# Shaping a minibinder for an archaeal peptidyl-tRNA hydrolase

An arginine juts from a helix of archaeal peptidyl-tRNA hydrolase, amid a mix of exposed leucines and charged side chains. This patch is the target for a 93-residue helical minibinder. No experiment backs the structures or binding outcomes here; all are computed predictions.

Target sequence: MSELKQVILVNMELGMSRGKIAAQVAHAAVEASLLSINRKEFSEWRKRGMKKIVLKCPDLKILLETHREAKREKLITYLVTDAGRTEIPSGSKTALAIGPDTPIKIDKVTKDFKFL

Starting binder: MSPQQRSIEELFDELERLAETEEERREIRVLRAAFRRWMGGGGARVTEEEAEVVRRRARRLGIEIDEDNLLEDAALLAFDLLDELKERARAAQ

Here is the predicted structure of the unmutated complex.
Amino acid sequence: MSELKQVILVNMELGMSRGKIAAQVAHAAVEASLLSINRKEFSEWRKRGMKKIVLKCPDLKILLETHREAKREKLITYLVTDAGRTEIPSGSKTALAIGPDTPIKIDKVTKDFKFL
Amino acid sequence: MSPQQRSIEELFDELERLAETEEERREIRVLRAAFRRWMGGGGARVTEEEAEVVRRRARRLGIEIDEDNLLEDAALLAFDLLDELKERARAAQ
């Protein structure tokens, strides 16, 4: 049986520090998991160790194209917007979470990205 | 200005340079405004004009749109339009 996974793409164009990447990935994982909470894929994924894969995405165009493809495949998705905590407009799209779901569905959308 | 914001303004500057018709110029202005609002948090409702541009361009390209997230679709369509106009300019050489 293939192991269910959640994939998170990081927008490398933004030049985020390692700590900021970690925070954005955590945000993406939490929100995608909340959207998945009532699905059998989530329950099975959680039971089996919550595998997560973090990948590099080169820029906003590719991030959005991937988001559209993931939605077309009926995958759960969450696109993270960096919040402007200091009233400076942020709006940057920092990460995209996809799943959790089967490798068959997720790989159609994500197989060409390199590991972070 | 973030690197992403700078890249987006460059996208729209190039679109304006490549535009050939008044309708294209209008669409580019509409998409730029939508993209800027989407970058600002994505919570603002689309205007009727923005929705019209998004739906028409998506129909032309055979692209499914997410009616619950039309501002994101506007952003993606700006990239699709740039690819279209660049291809037109290349074919004209």

The starting binder rests F35 and W38 on the target's leucines and pairs D80 with that arginine, R68. Every swap is in the binder, and each mutant is compared with the current lead, the best design so far.

1. What do A75->K and D80->Y do? A75 grazes target L64, while D80 pairs with target R68 but sits near the like-charged E65. The mutant is predicted to weaken binding sharply. No reliable pose emerges, so blaming the lost salt bridge or the bulky lysine is guesswork.

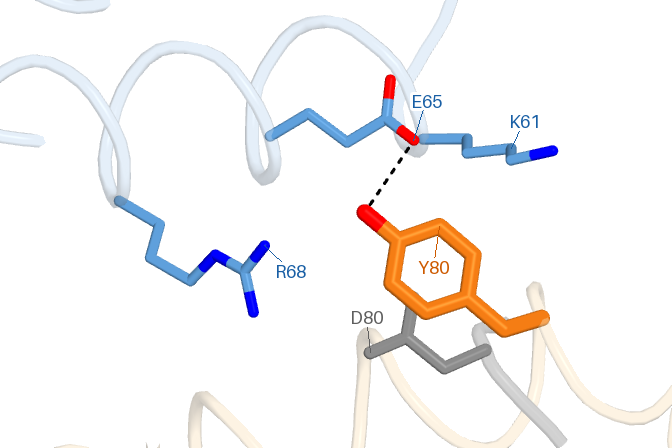
D80->Y near target K61, E65 and R68, with the old side chain gray, the new one orange and target residues blue. In every panel, a dashed line is a polar contact in that particular model; the discussion ignores those that don't recur across predictions.

2. How do E72->W, L76->K and F79->W fare? On the target, E72 touches L64 and hydrogen-bonds to H67, L76 lies against L64, E65 and R68, and F79 meets K61. Predicted binding falls steeply, again without a trustworthy pose. Two tryptophans may crowd the interface, and the lysine may repel target R68.

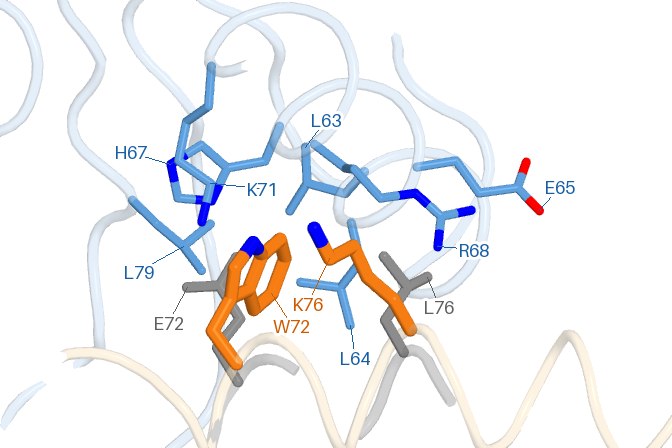
E72->W and L76->K laid onto the earlier pose, with target L64, H67, R68 and K71.

3. What about G42->P with F79->L? Loop residue G42 has no lasting target contact, and F79 leans on target K61. This pair is predicted to strengthen binding and becomes the current lead. P42 meets target A83, while binder L79 nestles against target L64, E65 and R68, with a backbone hydrogen bond to R68. Proline may steady the loop and leucine may fit the helix better, though their effects cannot be separated.

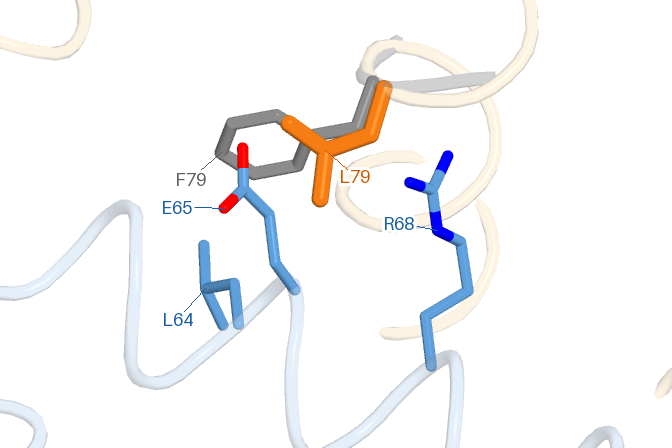
F79->L beside target L64, E65 and R68, with the old binder laid onto the new pose.

4. What follows from F35->L, W38->F and L79->V? F35 covers target L60 and L64, W38 spans target L64, L79 and K93, and binder L79 holds its new contacts. Much weaker binding is predicted, in a different pose. L35 loses contact, F38 misses target L79, and V79 moves to target K61. Shrinking all three probably leaves too little nonpolar surface to seat the binder.

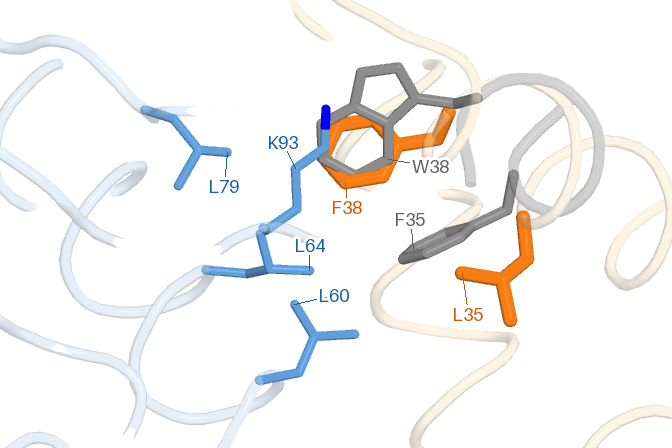
W38->F and F35->L with target L60, L64, L79 and K93.

5. How does the binder respond to Q4->R and G40->P? Q4 touches target L14 and L60 and hydrogen-bonds to the K93 backbone; G40 brushes target S90 and G91. The swaps are predicted to weaken binding greatly. R4 adds target E13 but drops the hydrogen bond, while P40 gains a backbone bond with target G91. Proline may strain helix 2, but the contacts alone do not explain the loss.

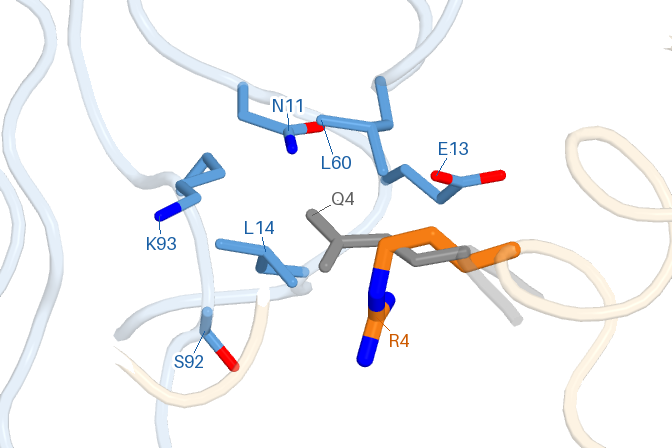
Q4->R with target E13, L14, L60 and K93.

6. Where do E72->Q and L76->I lead? E72 hydrogen-bonds to target H67 and pairs with K71, and L76 touches target L64, H67, R68 and K71. The result is a large drop in predicted binding. Q72 touches target H67 and L79 without either polar bond, and I76 loses target L64. Removing an acid from this basic surface is a plausible cause.

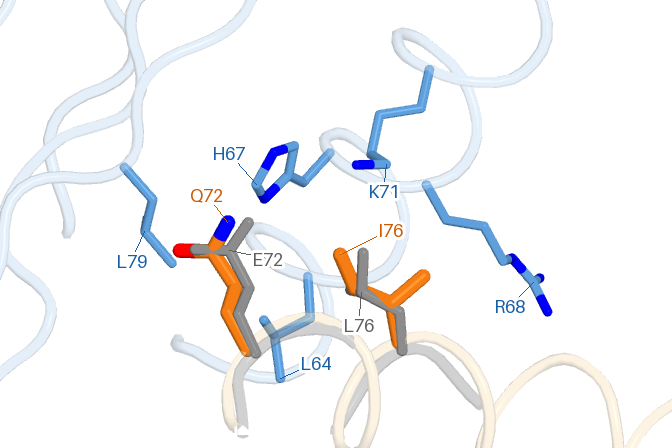
L76->I and E72->Q with target L64, H67, R68 and K71.

7. What comes of Q4->A, P42->M and D80->F? Q4 contacts target L14, L60 and K93, P42 touches target A83, and D80 now bridges target R68 and R72. Binding is predicted to weaken drastically, and the pose is too uncertain to read. Phenylalanine cannot balance two arginines, though the other swaps may contribute.

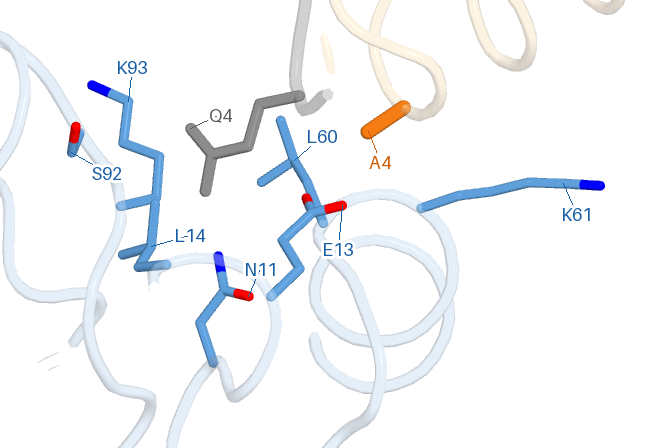
Q4->A with target L14, L60 and K93.

8. How do F35->D and P42->Q play out? F35 sits on target L60 and L64, and P42 on target A83. Predicted binding is far weaker. The pose shifts, D35 pairs with target K93, Q42 loses contact, and binder W38 leaves target L64, L79 and K93. A new salt bridge seems a poor trade for the aromatic cluster.

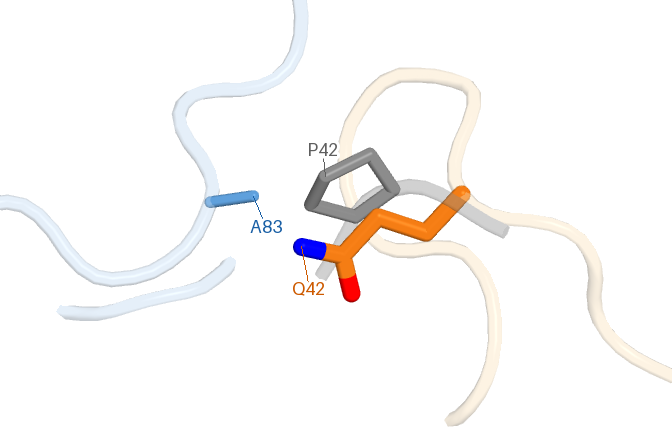
P42->Q near target A83, with the old binder laid onto the new pose.

9. What happens with I8->M and D73->E? I8 touches target L60, while D73 has no stable partner. Together they are predicted to strengthen binding, giving a new current lead. M8 spreads over target L60, K61 and L64, E73 pairs with target K71, and binder S7 and L11 engage target K61. Extra reach may help at both positions.

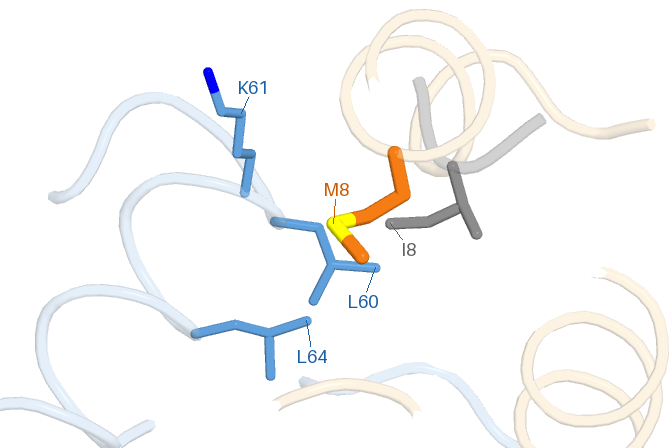
I8->M with target L60, K61 and L64.

10. What is the effect of P42->F, E73->T and D83->S? In this model P42 only skims the target around T81 and G91, while E73 and D83 pair with target K71 and R68, respectively. The mutant is predicted to weaken binding. F42 settles on target T81 and A83, but T73 and S83 lose their partners. The added packing apparently cannot replace the salt bridges.

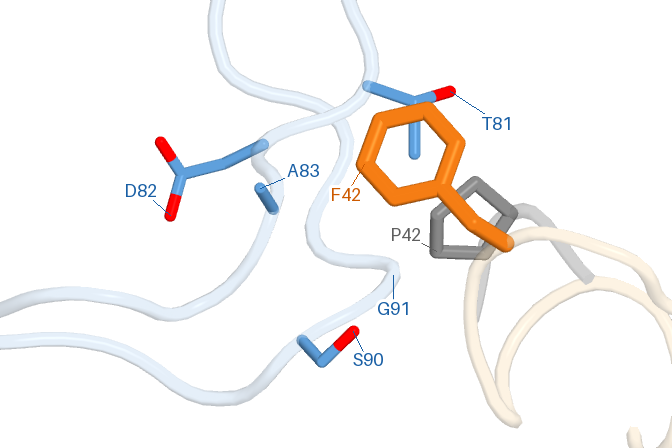
P42->F with target T81, D82 and A83.

11. What do L11->V, L76->I and L82->H bring? L11 touches target K61, L76 meets target L64, H67 and K71, and L82 has no regular contact. Stronger binding is predicted, and this mutant becomes the current lead. V11 keeps target K61, I76 lies on target R68 and K71, H82 stays clear, and binder W38 gains a backbone bond to target K93. These changes do not clearly explain the gain, but tolerance of I76 casts suspicion on E72->Q in mutant 6.

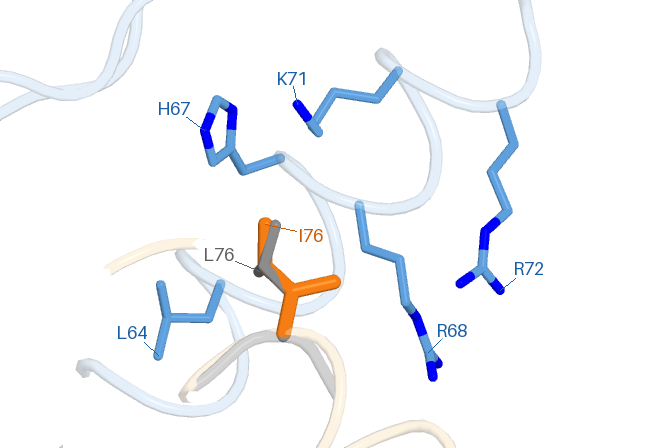
L76->I with target L64, H67, R68 and K71.

12. How about Q4->E with I76->F? Q4 touches target L14 and hydrogen-bonds to S92, and I76 rests on target R68 and K71. Predicted binding is essentially unchanged, so the current lead stays. E4 keeps target L14 but loses the bond, and F76 adds target H67. New salt bridges from binder D66 and E72 to target K71 may offset backbone bonds lost elsewhere.

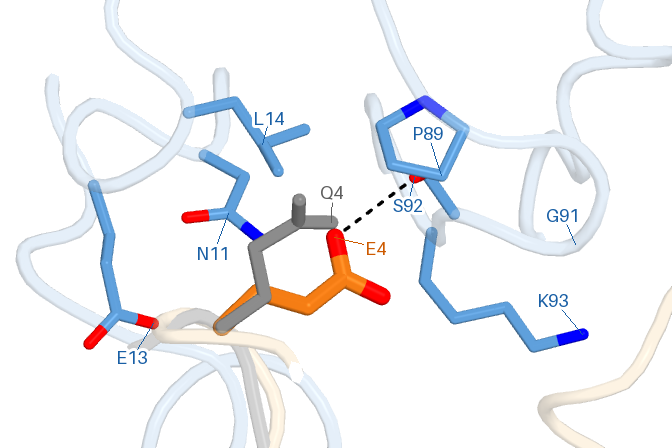
Q4->E with target L14, S92 and K93.

13. And Q4->E with E72->G and D80->L? Q4 contacts target L14 and S92, E72 hydrogen-bonds to target H67, and D80 bridges target R68 and R72. This combination is predicted to weaken binding severely. E4 gains contacts, including a bond to target N11, but G72 loses its hold and L80 merely leans on target R68. Since mutant 12 tolerates E4, the two removed acids are the likelier cause.

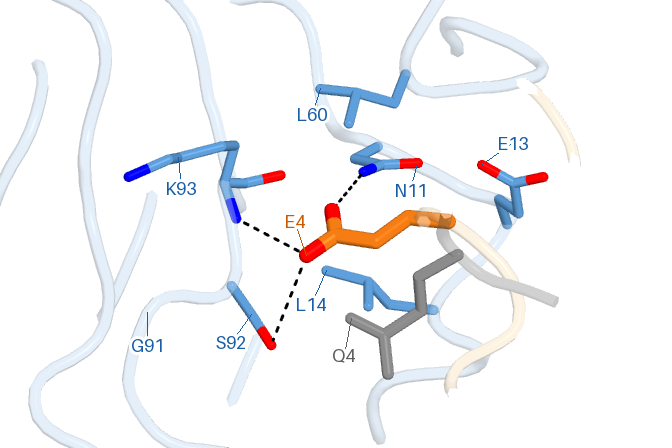
Q4->E with target N11, E13, L14 and K93.

14. What results from E73->D and L79->F? E73 pairs with target K71, and binder L79 engages target L64, E65 and R68. Restoring these starting residues lowers predicted binding substantially. D73 loses the salt bridge, F79 moves to target L60 and K61, and binder S7 loses target D59 and K61. Aspartate may be too short here and the ring may displace helix 1.

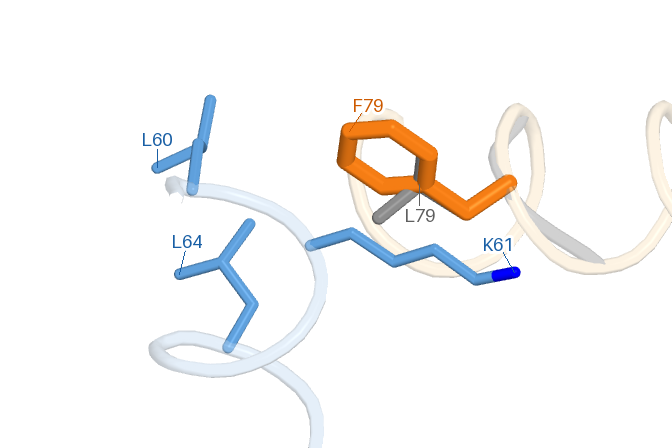
L79->F with target L60, K61 and L64, the old binder laid onto the new pose.

15. How do A75->L and D80->E compare? A75 scarcely reaches target L64, and D80 pairs with target R68 and R72. The prediction is much weaker binding. Yet L75 still only grazes target L64 and E80 keeps both salt bridges, so the contacts offer no explanation.

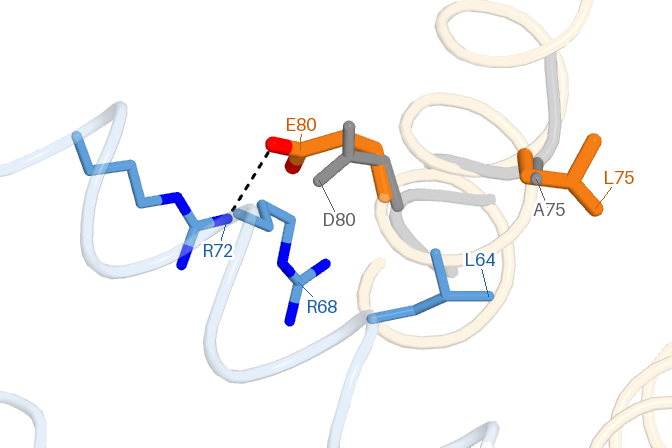
D80->E and A75->L with target L64, R68 and R72.

16. What do M39->F and P42->G change? M39 lies against target L60 and K93, and P42 touches target A83. They are predicted to weaken binding. F39 keeps the same partners, G42 loses contact, and binder W38 loses its backbone bond to target K93. A looser loop or a stiffer side chain at 39 could be responsible.

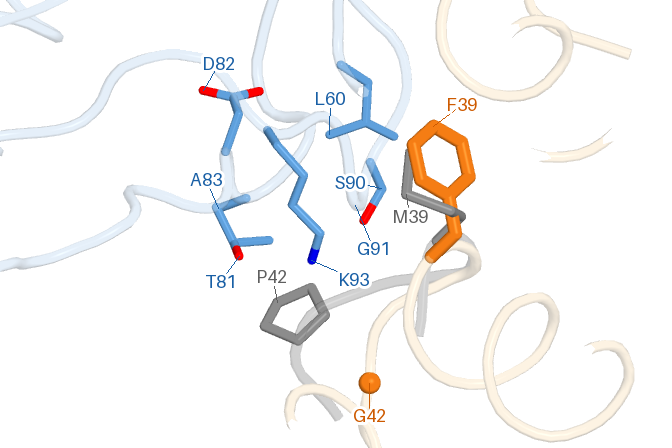
M39->F and P42->G with target L60, A83 and K93.

The best design is mutant 11, which carries I8->M, L11->V, G42->P, D73->E, L76->I, F79->L and L82->H. It has a confidently modelled interface and is predicted to bind far more strongly than the starting binder.

Final binder: MSPQQRSMEEVFDELERLAETEEERREIRVLRAAFRRWMGGPGARVTEEEAEVVRRRARRLGIEIDEDNLLEEAAILALDLHDELKERARAAQ

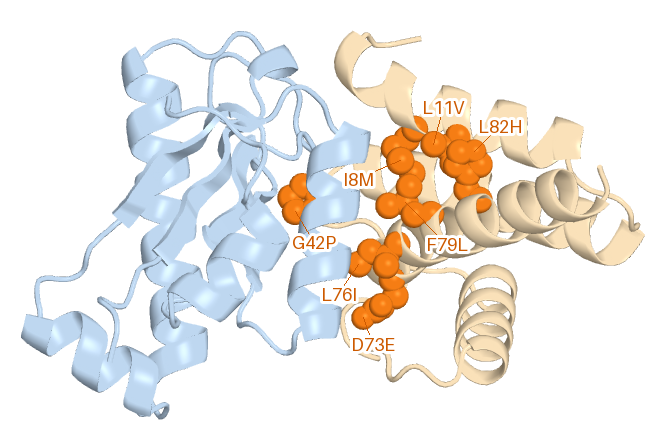
The final complex, with the target pale blue, the binder pale orange and side chains that differ from the start as orange spheres.

What does this target want? The predictions favor nonpolar cover for its L60, L64, L79 and the stem of K93, supplied by the binder's aromatic F35 and W38 and flexible M8 and M39. They favor leucine at binder position 79, against the target helix, and proline at 42, beside target A83. Position 76 accepts leucine, isoleucine or phenylalanine in suitable company. The target's H67, K71, R68 and R72 are best met by acids: binder E72, E73, D80 and D83.

Although no swap was tested alone, the predictions argue against removing those acids, shrinking the aromatic pair, enlarging A75 or placing a ring at 79. Even swaps that preserve charge, at 73 and 80, appear in mutants with much weaker predicted binding.